Substitutions in a nanobody against a Flavobacterium DinB family protein

The target, a DinB family protein from Flavobacterium: MHTLASQLIAEITAFERQFHEGHISGFEVKSGESIWSKKEILGHLIDSARYNLERFTEIQYAENPYTVRQYNQDKQVKANQYQQRESSELLLLWSALNRQIAFIMQCQTTETLALPLLLPDGTTSDLRFLMTDYIHHIQHHLIEIRK

The starting nanobody, numbered sequentially along its chain: QVQLVESGGGLVQAGDSLRLSCAASGRTLRTYASGWFRQALGKEREFVAVIISSNGDEYYTDSVKGRFTISRDNAKNTVYLQMNSLKPEDTAVYYCARSYSFLSTDPSSINSYDYWGQGTQVTVSS

All structures and outcomes here are computed predictions, and none comes from an experiment.

1. Problem: The starting nanobody is the incumbent, the design to beat. What does T105D in CDR3 do? Solution: Expected binding is about the same, so the incumbent stays. Like threonine, aspartate rests against target Gln70 and forms a backbone hydrogen bond with Tyr71, and it also touches Asn72. A bond between backbones plausibly survives a change of side chain.

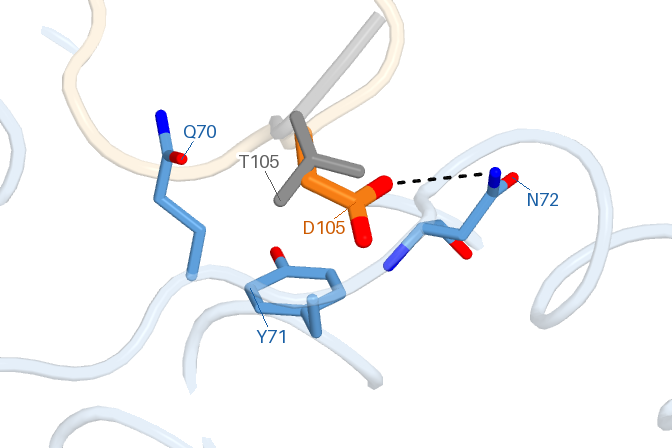
T105D near target Gln70, Tyr71 and Asn72, with the old side chain gray, the new one orange and target residues blue. Here and below, any dashes link polar atoms that lie close in one sampled model; a bond that most other predictions lack is treated as absent in the text.

2. Problem: How does R30Q in CDR1 fare with S54Y in CDR2? Solution: This candidate is expected to be a weaker binder and is dropped. In the incumbent, Arg30 hydrogen-bonds to target Thr123 and lies against Phe129, while Ser54 touches target Asp121. The candidate cannot be placed reliably on the target, leaving the cause open.

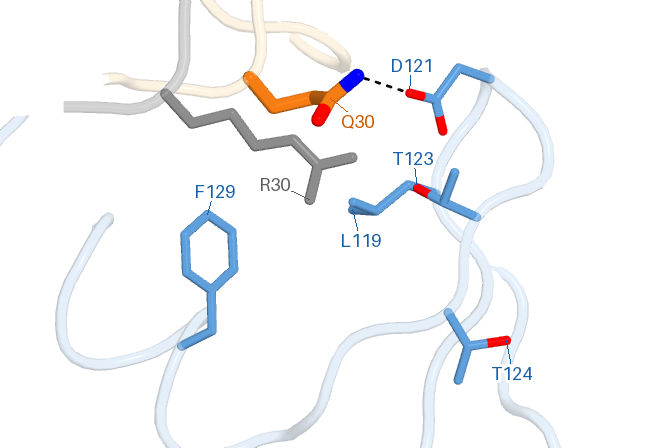
R30Q with target Asp121, Thr123 and Phe129.

3. Problem: What follows from R30N together with S109T in CDR3? Solution: A much weaker binder is expected, and neither substitution is kept. Asparagine lacks the reach and charge of Arg30, and threonine adds a methyl group where Ser109 hydrogen-bonds to target Asp74. Either could matter, but no dependable bound structure emerges.

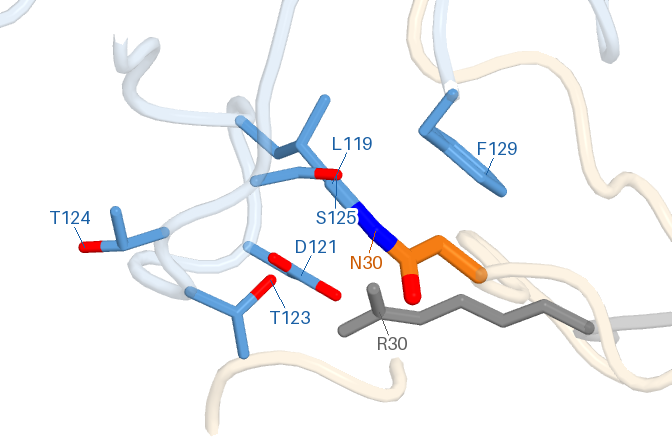
R30N with target Asp121, Thr123 and Phe129.

4. Problem: Does Y32R in CDR1 make a difference? Solution: The candidate is expected to bind about as well as the incumbent, which remains. Tyrosine and arginine both only graze target Gln70, so the new positive charge apparently finds little to work with.

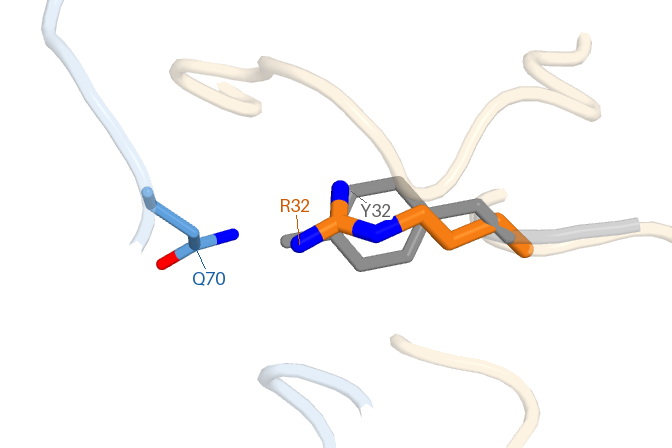
Y32R beside target Gln70.

5. Problem: What happens with S101K and D114E, both in CDR3? Solution: Predicted binding hardly moves, and the pair is set aside. Ser101 has no stable partner, whereas lysine lies along target His137 and hydrogen-bonds to His141. Glutamate preserves the contact and backbone hydrogen bond that Asp114 makes with target His140. Extra contacts evidently need not bring an advantage.

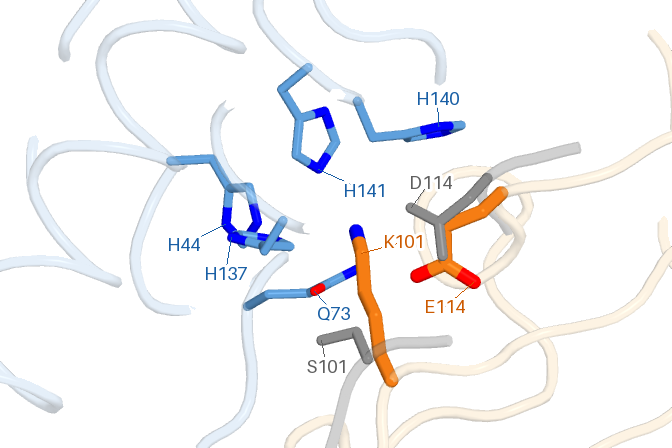
S101K and D114E with target His137, His140 and His141.

6. Problem: What is the effect of S109V alone? Solution: It is expected to give a far weaker binder and is rejected. Valine has no hydroxyl to continue the hydrogen bond from Ser109 to target Asp74. That loss is a likely cause, though the modelled complex is too uncertain to show what takes its place.

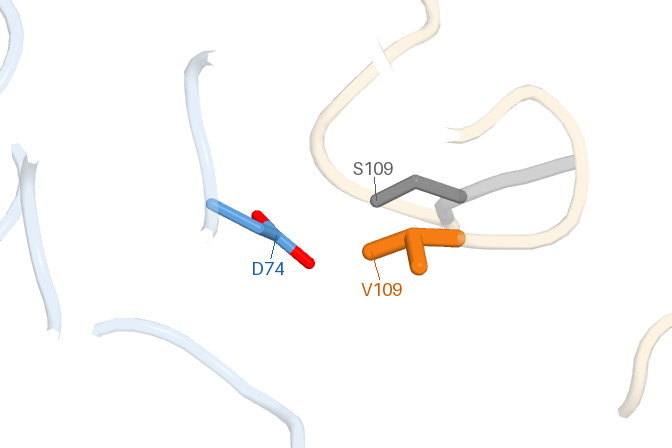
S109V beside target Asp74.

7. Problem: How does S101N compare with the incumbent? Solution: The candidate is expected to be a stronger binder and becomes the incumbent. Where serine had no lasting contact, the longer asparagine hydrogen-bonds to target Gln73, a natural pairing of amides. The nanobody's Arg30 also gains a salt bridge with target Asp121, so some of the benefit may be indirect.

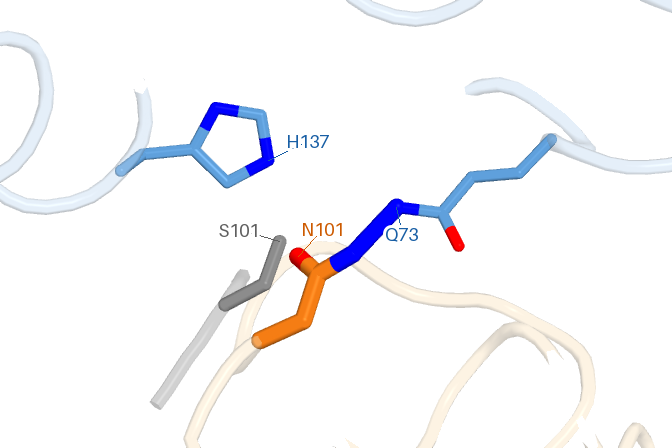
S101N with target Gln73 and His137.

8. Problem: With Asn101 in place, what do S54Y and D114H do? Solution: Expected binding is essentially unchanged, and the incumbent holds. Tyrosine touches target Asp121 as serine did. Histidine keeps the contact with target His140 and adds a backbone hydrogen bond to it. Since Tyr54 is tolerated here, suspicion in candidate 2 shifts toward R30Q, although the backgrounds differ.

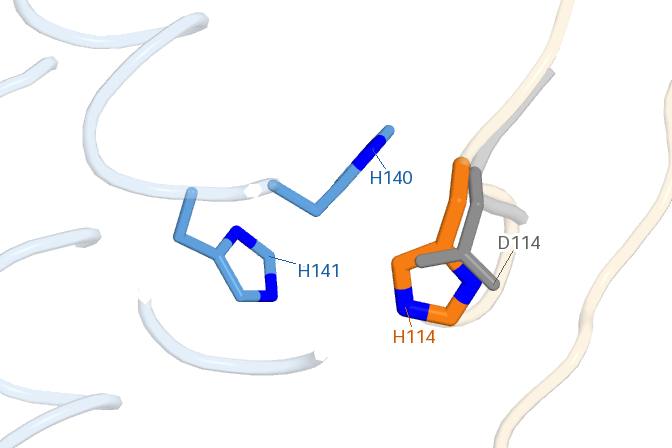
D114H with target His140 and His141.

9. Problem: What comes of combining F102S and I110V in CDR3? Solution: The prediction is a weaker binder, so both are discarded. Phe102 sits against target Leu119, Phe129 and Asp133, while serine offers only a backbone hydrogen bond to Gln70. Ile110 meets target Ile35, but valine merely brushes Ser34. The nanobody also loses its Arg30 salt bridge, and its Asn101 switches from target Gln73 to His137. Reduced hydrophobic contact may be responsible, at either position.

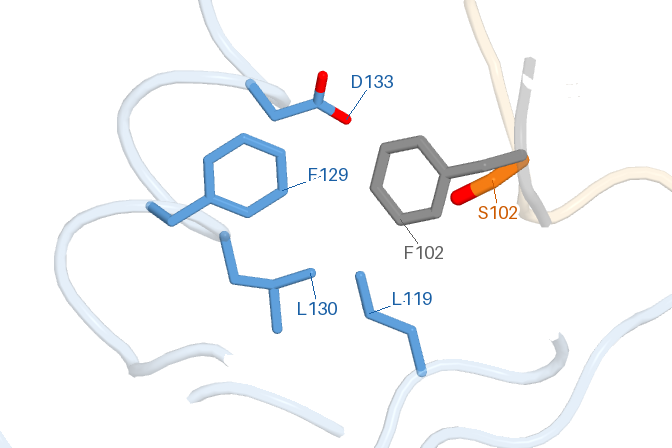
F102S with target Leu119, Phe129, Leu130 and Asp133.

10. Problem: How does S109V behave in the incumbent carrying Asn101? Solution: It is expected to make a weaker binder and is not adopted. Valine touches target Asp74 but cannot hydrogen-bond to it as serine does, and the nanobody's Ile110 loses contact with target Ile35. A nonpolar group probably makes a poor neighbour for this carboxylate.

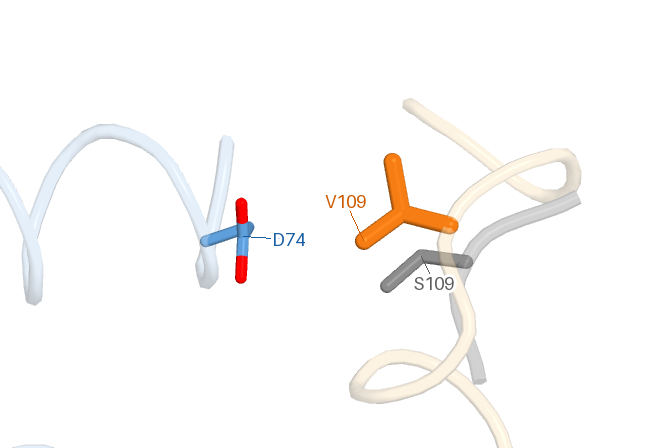
S109V next to target Asp74.

11. Problem: What about D106Y with I110L in CDR3? Solution: This pair is expected to be a much weaker binder, and the incumbent stands. Asp106 lies near the like charge of target Asp74, and Ile110 rests on target Ile35. Removing a repulsion while keeping a hydrophobic residue sounds harmless, but the candidate has no trustworthy binding geometry, and the contacts do not explain why.

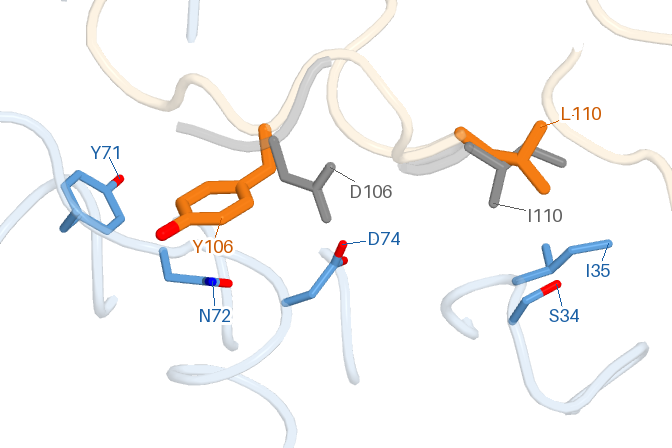
D106Y and I110L with target Ile35, Asn72 and Asp74.

12. Problem: What does L103Y in CDR3 change? Solution: A stronger binder is expected, and it takes over as incumbent. Leucine touches target Pro120. Tyrosine spreads across Val68, Pro120 and Leu130, hydrogen-bonds to Asp133 and pairs its backbone with that of Tyr71. The nanobody's neighbouring Thr105 gains hydrogen bonds to the backbone of target Tyr71 and Asn72. A ring with a polar tip seems well suited to a hydrophobic patch bordered by an acid.

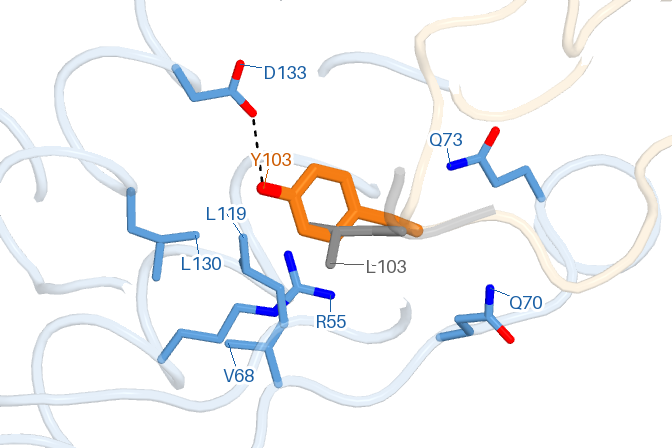
L103Y with target Val68, Leu130 and Asp133.

13. Problem: Where do S54A and S109D leave the design? Solution: The candidate is expected to be a far weaker binder and goes no further. Alanine sits against target Asp121, which Ser54 only skims. Aspartate at 109 replaces the hydrogen bond to target Asp74 with a like charge, and the nanobody's Asn111 loses its own bond to Asp74. Repulsion is the likelier cause, though S54A is not tested separately.

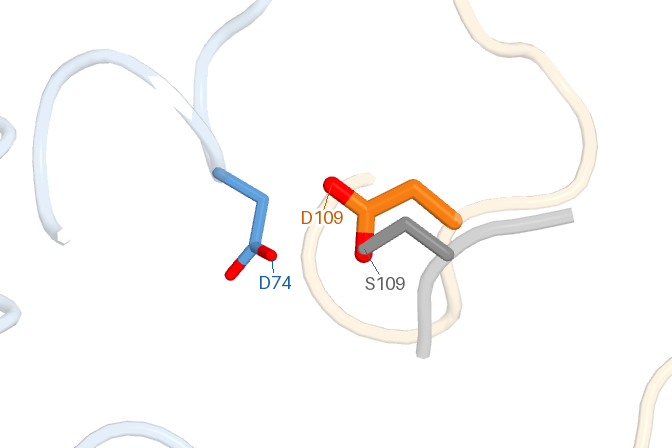
S109D beside target Asp74.

14. Problem: How do N111W and Y115W in CDR3 perform? Solution: They are expected to yield a much weaker binder and are left behind. Asn111 hydrogen-bonds to target Asp74 and the backbone of Ser34 and Trp36, whereas Tyr115 scarcely reaches target His140. Bulky tryptophan probably cannot reproduce the Asn111 network, but the candidate's placement is too uncertain to confirm this.

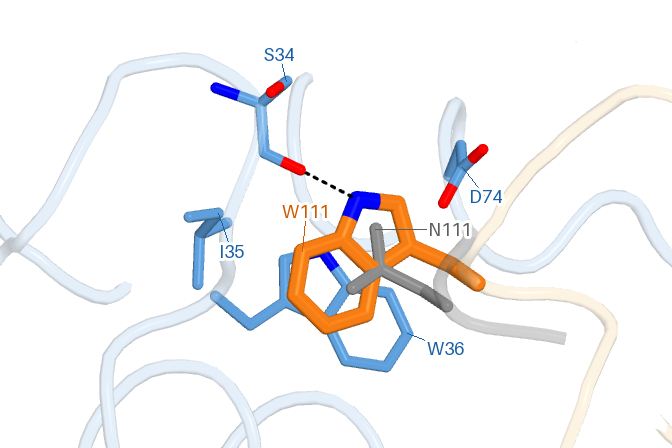
N111W with target Ser34, Ile35, Trp36 and Asp74.

15. Problem: What results from S104R in CDR3? Solution: The expectation is a far weaker binder, so Ser104 stays. Arginine retains serine's backbone hydrogen bond to target Gln70 and its contact with Gln73, and adds a hydrogen bond to Gln73. However, the nanobody's Asn101 loses its bond to that same glutamine, and its Tyr103 loses target Val68 and the backbone pairing with Tyr71. The long side chain appears to disturb its neighbours.

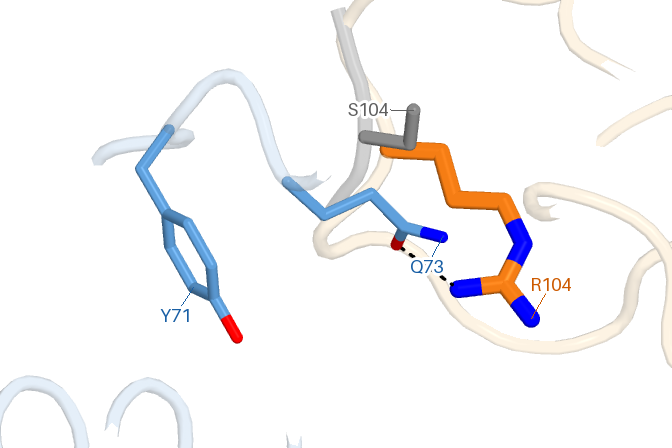
S104R with target Tyr71 and Gln73.

16. Problem: What is the outcome of N101Y plus D114Q? Solution: This candidate is expected to be a much weaker binder and is rejected. Tyr101 abandons target Gln73 to lie against Asp133 and His137, hydrogen-bonding to the backbone of His136 and His137. Gln114 touches target His140 without the hydrogen bond that aspartate made. Meanwhile the nanobody's Tyr103 comes away from target Val68, Pro120 and Leu130, which may outweigh the new contacts.

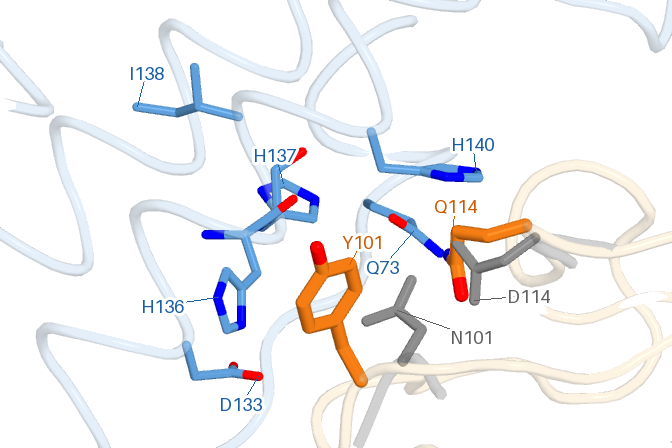
N101Y and D114Q with target Gln73, Asp133, His136, His137 and His140.

17. Problem: How do F102L and S104N work together? Solution: The pair is expected to be a stronger binder and forms the new incumbent. Phe102 by now makes only a backbone hydrogen bond to target Gln70; leucine keeps it and nestles against Leu119 and Pro120. Asn104 preserves serine's contacts with target Gln70 and Gln73 and adds a hydrogen bond to the Gln73 backbone. Either a better hydrophobic fit or the compact amide could offset the lost salt bridge between nanobody Arg30 and target Asp121.

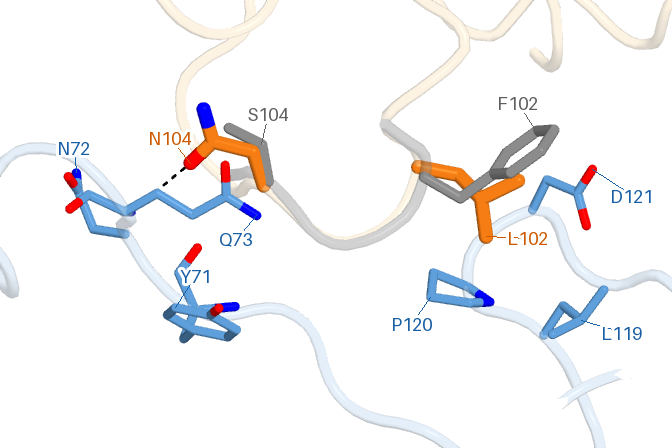
F102L and S104N with target Gln73, Leu119 and Pro120.

18. Problem: What do L29Y in CDR1 and Y100W in CDR3 bring? Solution: The candidate is expected to be a stronger binder, and both are kept. Neither old residue has a steady partner. Tyr29 hydrogen-bonds to target Asp133 and leans on His136, while Trp100 lies across target His136, His137 and His140. The nanobody's Tyr32 also engages target Gln70 and Asp121. Large rings plausibly suit this histidine-rich helix, though the two contributions cannot be separated.

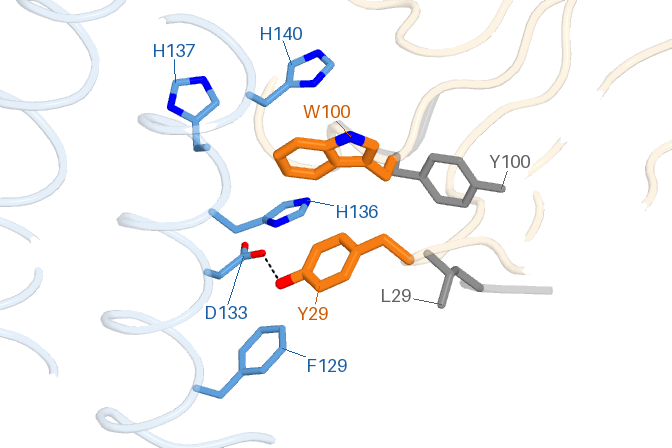
L29Y and Y100W with target Asp133, His136, His137 and His140.

The best design carries L29Y, Y100W, S101N, F102L, L103Y and S104N. Its interface is modelled with confidence, and it is expected to be a far stronger binder than the starting nanobody.

Its sequence: QVQLVESGGGLVQAGDSLRLSCAASGRTYRTYASGWFRQALGKEREFVAVIISSNGDEYYTDSVKGRFTISRDNAKNTVYLQMNSLKPEDTAVYYCARSWNLYNTDPSSINSYDYWGQGTQVTVSS

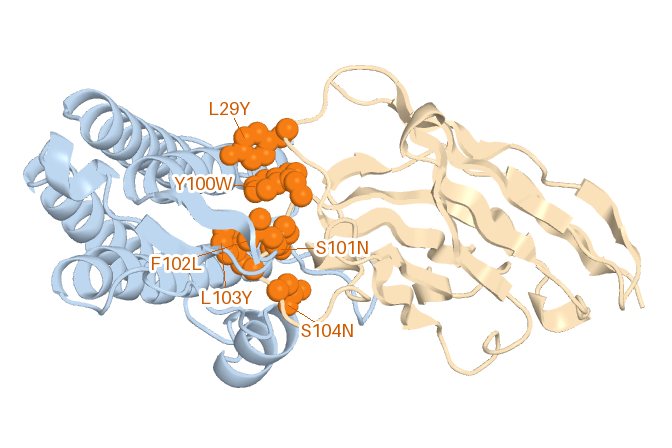
The final complex, with the target pale blue, the nanobody pale orange and the side chains that differ from the start as orange spheres.

The predictions favor an interface carried mainly by CDR3. Tyrosine at nanobody position 103 covers target Val68, Pro120 and Leu130 while bonding to Asp133, and leucine at 102 meets target Leu119 and Pro120. Asparagines at 101 and 104 engage target Gln73, and the backbone at 103 and 105 pairs with target Tyr71. Target Asp74 is served by small hydrogen-bond donors, the nanobody's Ser109 and Asn111, with Ile110 alongside on target Ile35. Aromatic residues at 29 and 100 cover the target helix from Asp133 to His140, where nanobody Arg30 ends up in a salt bridge with Asp133. Of the retained substitutions, only S101N and L103Y are tested singly.

The predictions argue against valine at 109 and arginine at 104. With less certainty, because each comes in a pair, they also disfavor aspartate at 109, serine at 102, large rings at 101, 106 or 111, and replacing Arg30 or Ile110. Above all, they disfavor new contacts that come at the expense of those made by the nanobody's Tyr103 or the hydrogen bonds to target Asp74.